A tryptophan on a surface loop is the most distinctive residue at this site on a DUF4189 domain-containing protein from Gammaproteobacteria. The starting design, a 64-residue minibinder, sets two helices around it.

Target sequence: MKPSSISLPFSLALLVTATTIAYAQTNPPNGHYEAGGSACVVAKKLGNSMAIQWATGEPSVAEAIDKAKQELNNQGYEFVFPQSNSNFRHGWMVIIKTRYRTYTGRERTSYGCGFDQLTVEAAEQRALSNLRSYSWGWKPSLGYEVIEKNQY

Starting binder: MSKKEEFLIEFKEYLDNVSGIVSAENAVRSAEEYIMTYPDPGLRDELFKEVKKLVKKDEKKRKR

Predicted starting complex, target first:
Amino acid sequence: MKPSSISLPFSLALLVTATTIAYAQTNPPNGHYEAGGSACVVAKKLGNSMAIQWATGEPSVAEAIDKAKQELNNQGYEFVFPQSNSNFRHGWMVIIKTRYRTYTGRERTSYGCGFDQLTVEAAEQRALSNLRSYSWGWKPSLGYEVIEKNQY
Amino acid sequence: MSKKEEFLIEFKEYLDNVSGIVSAENAVRSAEEYIMTYPDPGLRDELFKEVKKLVKKDEKKRKR
């Protein structure tokens, strides 16, 4: 068994390749490449997150959003908002959850949802960034719980 | 304390906590989702205007 010790040159090439792939996906007009669709949708009221749904492996981001929205609507939630999405066919999805108290004393639940083509670690960091965007009283010291880690 | 005052206190503290971390676009989107769940359309309009003012003020503060 021979472990590879050429990681430095290959690591740099992998970084360049990953950057090139990500850049290429932001440029072409619709329909140039087969796209997948994944999304998270959150039911909310007055700043509180009440439920989350997601869809992965749909034909498009719009269809993933619609599927997750419909599921939340079927559960009886009126206000549902797309919170994160990915147009890569495969990758990682991470969903995180936290609870905190607002500066005016209200208890809240918030979710973060992140996608990454390559690693679960990057997906979790994107979920954390997503959580911060929607969590008006959250601080890093409060932490969070990972409730979903899916490779699709 | 009025609903408007409560909202604005929370949003101002949020902006202070995430300044330089969360984009102006995402901060506005987060506020819009909150605002849309108020039943009173007059309050929603007022809050949306105040949110745009506060985000613009925060953007200027970050550029200094």
């Amino acid at each position: 068994m021979k472990p590879s010790s050429i990681s430095l040159p290959f690591s740099l090439a992998l970084l360049v390749t990953a950057t090139t792939i990500a850049y290429a996906q932001t440029n072409p007009p619709n329909g140039h490449y087969e796209a997948g669709g994944s999304a998270c949708v959150v039911a909310k009221k007055l700043g509180n997150s009440m439920a989350i749904q997601w869809a992965t492996g749909e034909p498009s981001v719009a269809e993933a959003i619609d599927k997750a929205k419909q599921e939340l609507n079927n559960q009886g939630y009126e206000f549902v908002f797309p919170q994160s999405n990915s147009n890569f066919r495969h990758g990682w999805m991470v969903i995180i959850k936290t609870r905190y108290r607002t500066y005016t004393g209200r208890e809240r639940t918030s979710y973060g949802c992140g996608f990454d083509q390559l690693t679960v670690e990057a997906a979790e960091q994107r979920a954390l960034s997503n959580l911060r965007s929607y969590s008006w009283g959250w601080k890093p010291s409060l932490g969070y719980e990972v409730i979903e880690k899916n490779q699709y | 304390m009025s609903k408007k005052e409560e909202f604005l206190i929370e949003f101002k503290e949020y902006l202070d906590n995430v300044s330089g971390i969360v984009s102006a676009e995402n901060a506005v989107r987060s506020a819009e989702e909150y605002i849309m769940t108020y039943p009173d359309p007059g309050l929603r309009d007022e809050l949306f205007k105040e949110v745009k003012k506060l985000v613009k003020k925060d953007e200027k503060k970050r550029k200094r």

Nothing here is measured: every structure and every effect on binding is a computed prediction. Binder F7, E10, F11, Y14, S30, A31 and Y34 surround that tryptophan, target W136. Mutations are always in the binder, and each variant is compared with the parent, the best design so far.

## Position 33

Problem: Would you estimate that E33T strengthens, weakens or preserves binding?

Solution: Strengthens, by this estimate. The second-helix glutamate forms a salt bridge with target K44 and touches F81 and Y134. Threonine loses Y134 but keeps F81, and both hydrogen-bonds to and packs against K44. A compact polar group may fit here better than a long charged one. This variant becomes the parent.

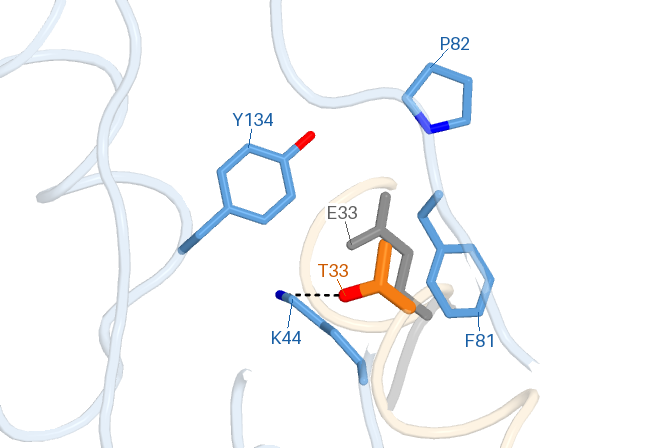
E33T beside target K44, F81 and Y134, with the old side chain gray, the new one orange and target residues blue. Each close-up shows one of several predicted models, with close polar atoms joined by dashes; the description keeps to bonds found in a majority of the models.

## Positions 14, 18 and 37

Problem: How does Y14W+V18E+T37R compare with the parent?

Solution: It probably underperforms badly, and no reliable complex emerges. Parent Y14 and T37 hydrogen-bond to the backbone of target S133 and L46 respectively, while V18 only grazes target R132. Larger side chains may disrupt those close fits, but the mutations cannot be judged separately.

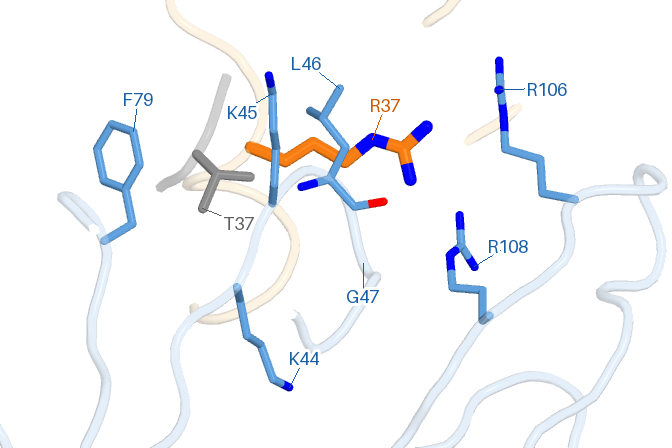
T37R, overlaid on the parent's pose, near target K45, L46 and F79.

## Position 21

Problem: What does I21L do to affinity?

Solution: No discernible effect is predicted. Either hydrocarbon side chain on this binder loop rests against target R132, so exact branching seems unimportant. The parent keeps I21.

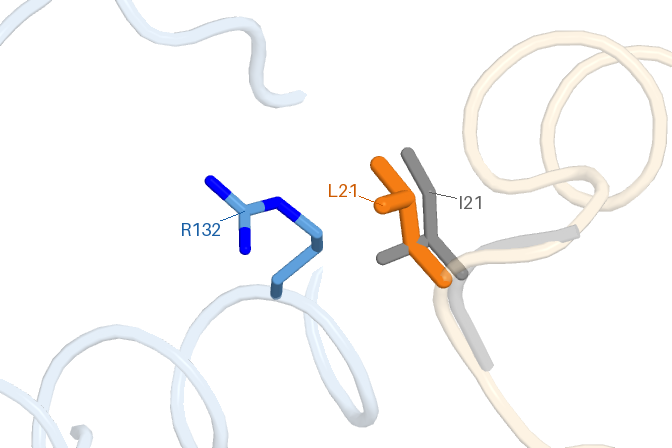
I21L next to target R132.

## Position 10

Problem: What follows from E10W for target engagement?

Solution: Probably far weaker engagement, with no dependable pose. The first-helix glutamate hydrogen-bonds to target T102 and T104, pairs with R108 and touches W136. A bulky, uncharged indole is unlikely to reproduce that polar network.

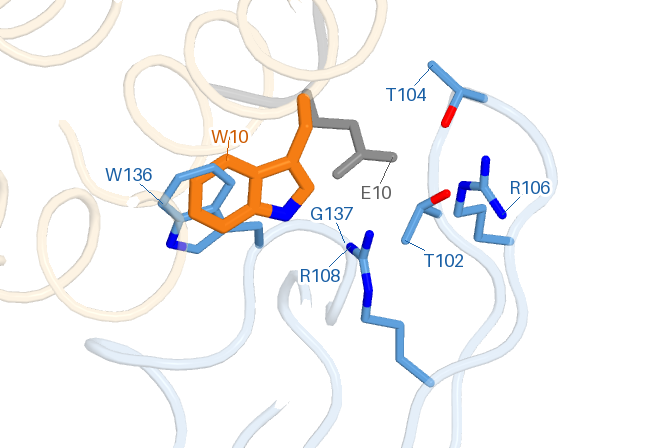
E10W, overlaid on the parent's pose, among target T102, T104, R108 and W136.

## Positions 7, 10 and 11

Problem: Does F7S+E10D+F11M raise binding?

Solution: It doesn't; predicted binding falls sharply, and the pose is uncertain. Both phenylalanine rings that lay against target W136 are gone. Aspartate keeps the charge but may be too short for the glutamate's partners. Either loss could matter.

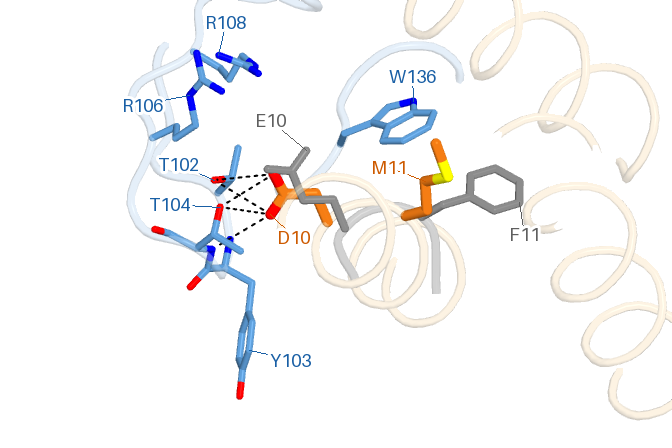
E10D and F11M near target T102, T104, R108 and W136.

## Positions 11, 17 and 34

Problem: Is binding enhanced by F11L+N17K+Y34E?

Solution: No, it is predicted to be greatly diminished, with no trustworthy placement. Parent Y34 packs against target L46, G47, R108 and W136 and hydrogen-bonds to R108. Glutamate offers little of that broad surface, though F11L also removes a ring and N17K adds positive charge near target R132.

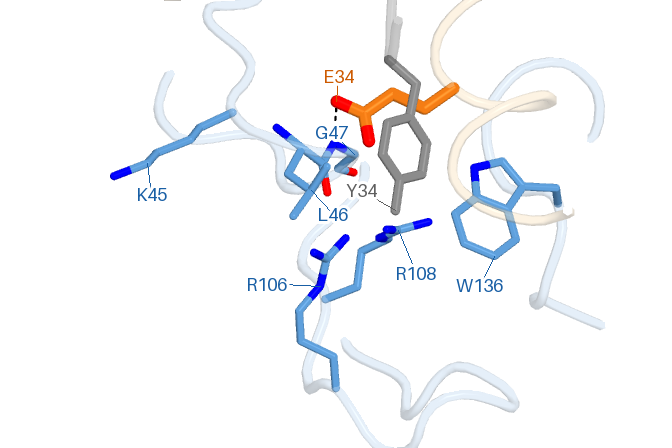
Y34E near target L46, G47, R108 and W136.

## Positions 7, 13 and 21

Problem: What is your estimate for F7N+E13Q+I21M?

Solution: Binding weakens greatly, by this estimate, and the complex is poorly defined. The original residues touch target W136, Y103 and R132 respectively. Replacing an aromatic ring with a small amide is the most drastic change, making F7N a suspect, though an unproven one.

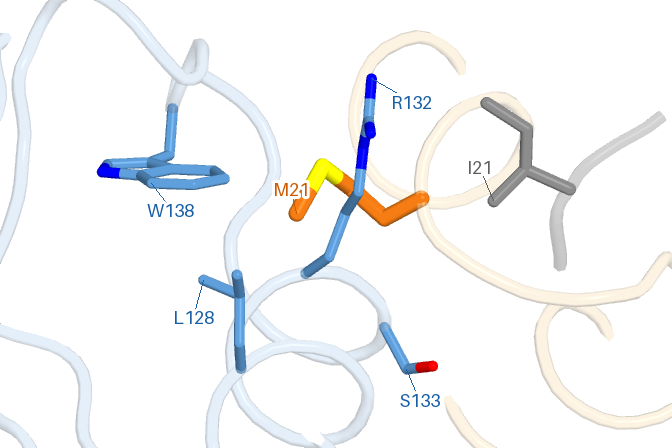
I21M, overlaid on the parent's pose, near target R132 and S133.

## Position 34

Problem: How does Y34S fare against the parent?

Solution: It probably underperforms. Serine still touches target W136 but loses L46, G47 and R108, despite new interactions from binder E10 to target R106 and binder T37 to the target G47 backbone. A hydroxyl apparently needs the tyrosine ring to give it reach and packing surface.

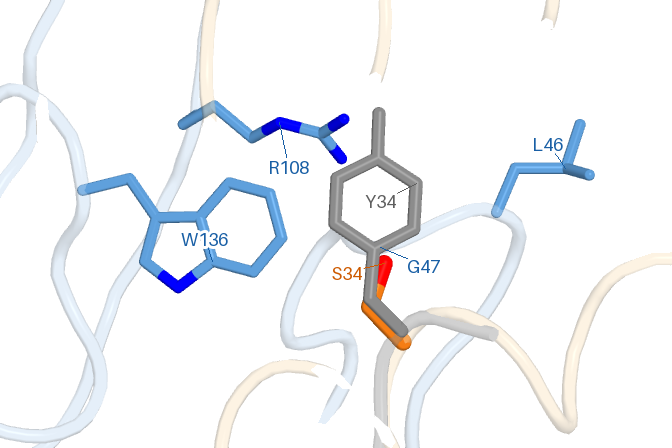
Y34S beside target L46, G47, R108 and W136.

## Positions 6, 10 and 31

Problem: How does E6Q+E10M+A31F affect affinity?

Solution: Predicted affinity decreases steeply, and no convincing pose remains. The two glutamates form salt bridges with target R106 and R108, which neutral replacements cannot do. Phenylalanine may also crowd target W136, where alanine already makes contact.

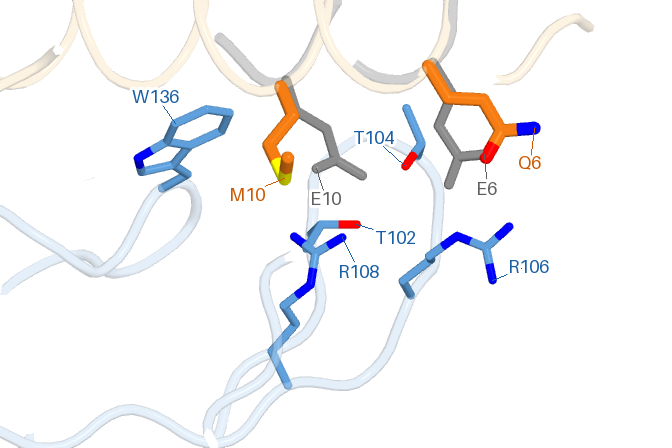
E10M and E6Q, overlaid on the parent's pose, near target T104, R106 and R108.

## Positions 26, 27 and 39

Problem: What would you predict for N26Q+A27K+P39K?

Solution: Probably stronger engagement. None of the original residues makes a lasting contact. The longer Q26 reaches target S133 and hydrogen-bonds to Y134, K39 pairs with target E78, and K27 stays unengaged.

Binder N17 and R29 gain hydrogen bonds to the backbone of target W136 and P82 respectively, while binder E10 loses its bond to target T102. The wider polar network plausibly helps, but no single mutation can be credited. All three join E33T in the new parent.

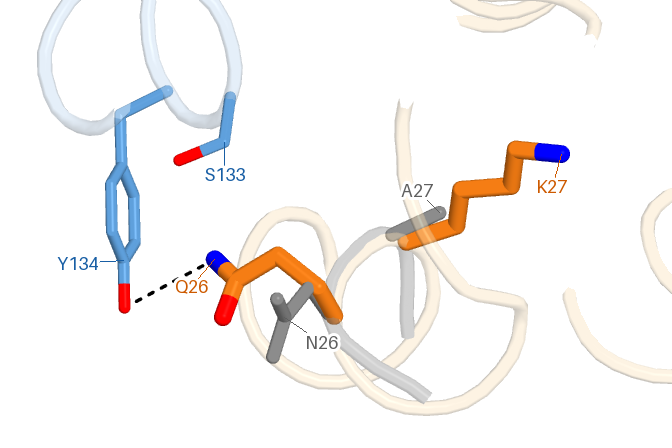
N26Q and A27K near target S133 and Y134, with the old binder overlaid on the new pose.

## Position 13

Problem: Does E13Q raise binding?

Solution: It doesn't; predicted binding is flat. Glutamine keeps the hydrogen bond to the target Y103 backbone and the packing on Y103 and G137, and adds contact with T102. The charge seems dispensable here. The parent is unchanged.

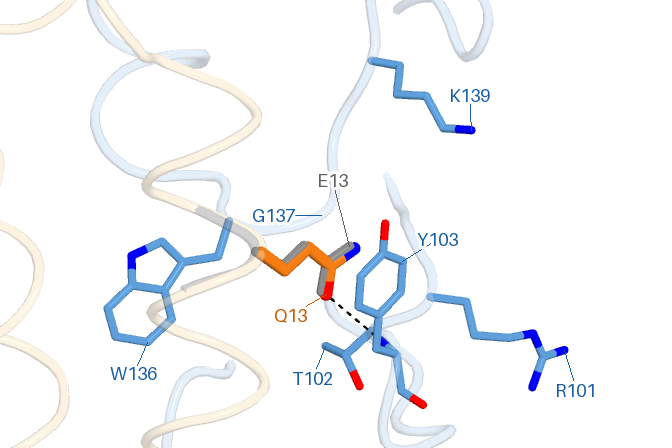
E13Q beside target T102, Y103 and G137.

## Positions 9, 33 and 34

Problem: Does I9L+T33A+Y34L enhance binding?

Solution: No, it is greatly diminished in the prediction. L9 loses target Y103 and scarcely reaches T104, and A33 gives up the hydrogen bond to target K44. L34 keeps the tyrosine's packing partners but cannot hydrogen-bond to target R108. Together these losses suggest that nonpolar contact alone is insufficient here.

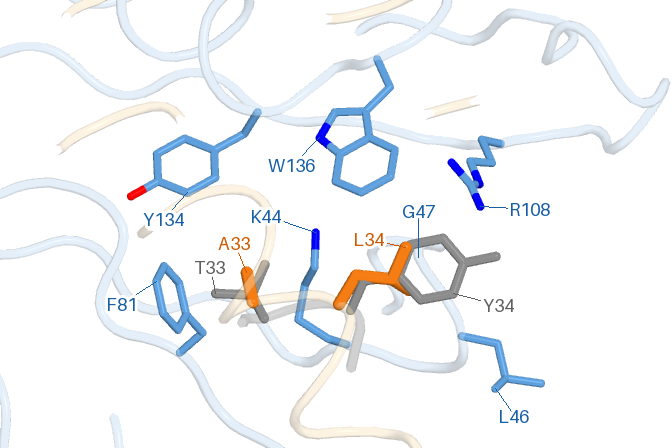
Y34L and T33A near target K44, F81, R108 and W136.

## Position 25

Problem: Does E25F strengthen, weaken or preserve binding?

Solution: Preserves it, by this estimate. Neither side chain at this second-helix position holds a target contact, and shifts elsewhere have little net effect. The mutation is not kept.

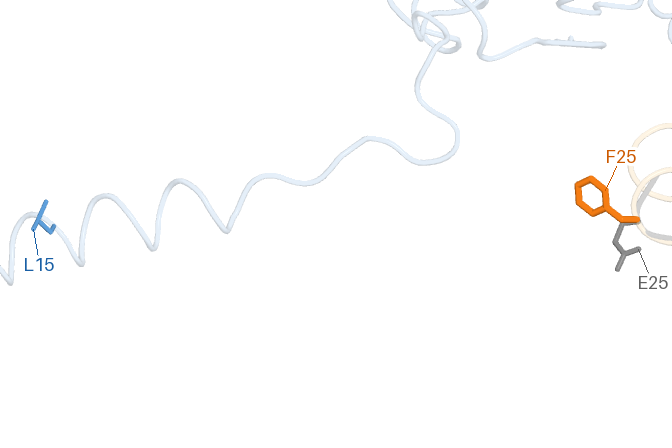
E25F with target L15.

## Positions 6, 14 and 30

Problem: How does E6L+Y14R+S30E measure up to the parent?

Solution: It probably falls far short, with no credible docked arrangement. Parent Y14 and S30 both hydrogen-bond to the target S133 backbone, and S30 also bonds to W136. Long charged replacements may suit that snug spot poorly, while E6L removes the acid paired with target R106.

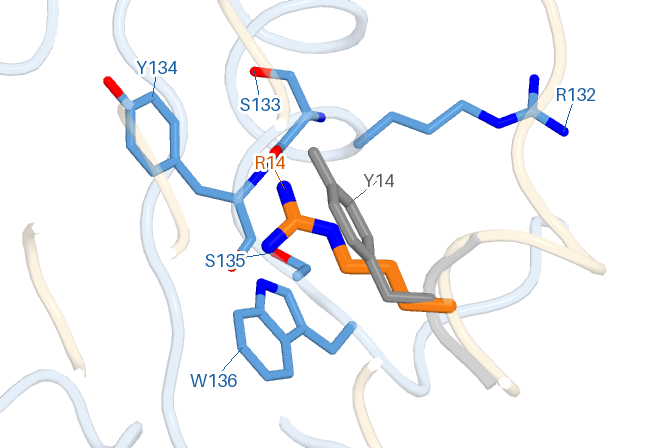
Y14R, overlaid on the parent's pose, near target S133 and W136.

## Positions 11, 17 and 30

Problem: What is the effect of F11Y+N17I+S30M on affinity?

Solution: A large decrease is predicted. Y11 still meets target W136, but I17 trades a hydrogen bond to that residue's backbone for contact with G137. M30 packs along target Y134, S135 and W136 without the serine's hydrogen bonds. Binder E10 and A31 also lose target W136, hinting that added bulk disturbs the fit.

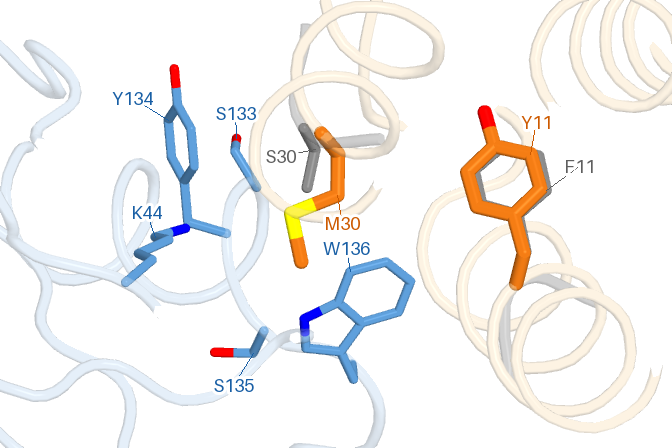
S30M and F11Y around target S133, Y134 and W136.

## Position 39

Problem: What does K39E mean for target engagement?

Solution: Probably no change. Reversing the charge on this binder loop breaks the salt bridge to target E78, so that pair is unlikely to explain the earlier triple variant's gain. The parent keeps K39.

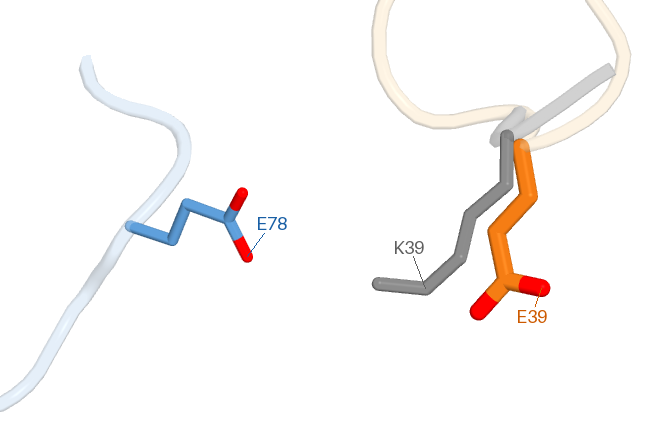
K39E near target E78.

## Position 10

Problem: Does E10K raise binding?

Solution: It doesn't; it lowers predicted binding drastically, leaving the pose unresolved. The glutamate pairs with target R108 and hydrogen-bonds to T104, whereas lysine would bring positive charge toward R108 and nearby R106. Unlike position 39, this one appears to need its particular side chain.

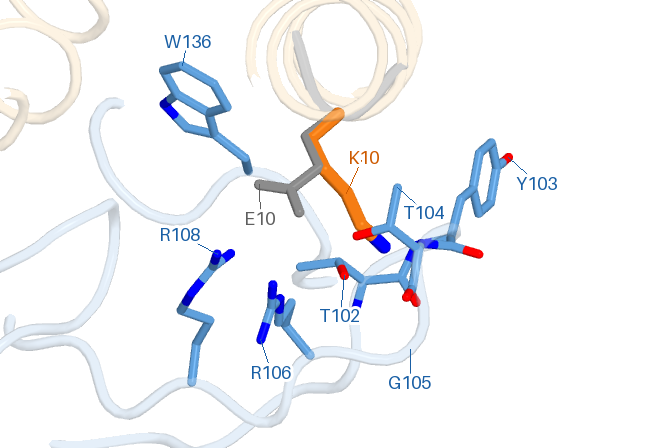
E10K, overlaid on the parent's pose, near target T104, R106 and R108.

## Positions 7, 18 and 34

Problem: Is binding enhanced by F7V+V18Q+Y34I?

Solution: No, the prediction is diminished binding. V7 still touches target W136, and Q18 packs against target R132 as binder I21 loses it. I34 retains target G47 and W136 but loses L46 and the hydrogen bond to R108. That fits the other tyrosine replacements, although this variant does not isolate the cause.

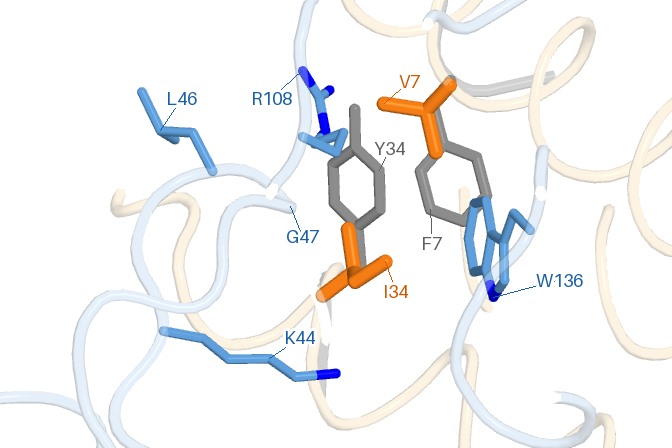
Y34I and F7V near target L46, G47, R108 and W136.

## Position 59

Problem: How would you expect E59M to affect binding?

Solution: It preserves binding, by this estimate. Neither residue engages the target from the third helix, and the few contacts lost elsewhere seem to cost little. The parent stays.

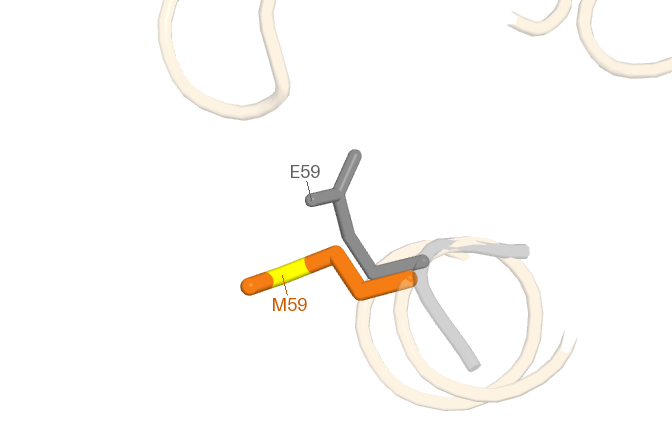
E59M, with no target residue close enough to be drawn.

## What the target wants

The best design is N26Q+A27K+E33T+P39K, with a confidently modelled interface and better predicted binding than the start.

Final binder: MSKKEEFLIEFKEYLDNVSGIVSAEQKVRSAETYIMTYKDPGLRDELFKEVKKLVKKDEKKRKR

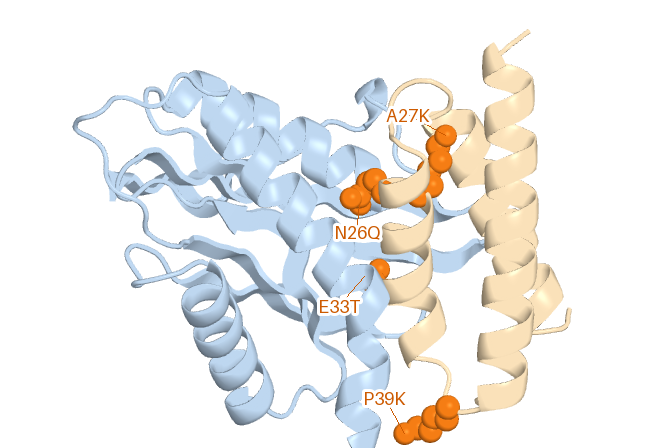
The final complex, with the target pale blue, the binder pale orange and side chains that differ from the start as orange spheres.

The predictions favor enclosing target W136 while satisfying the polar groups around it. Single mutations give the clearest support to binder E10, an acid reaching target T104 and R108; Y34, a hydroxyl-bearing ring spanning target L46, W136 and R108; and T33, a compact polar residue against target K44 and F81.

Combined mutations suggest, less certainly, keeping aromatic F7, F11 and Y14 and small S30 and A31 around target W136, with binder N17, Q26 and T37 supplying hydrogen bonds. Binder positions 13, 21, 25, 39 and 59 tolerate the single changes tried.

The predictions disfavor bulk or positive charge at position 10, removing the tyrosine at 34, and trading the hydrogen bonds around the target's tryptophan loop for nonpolar packing.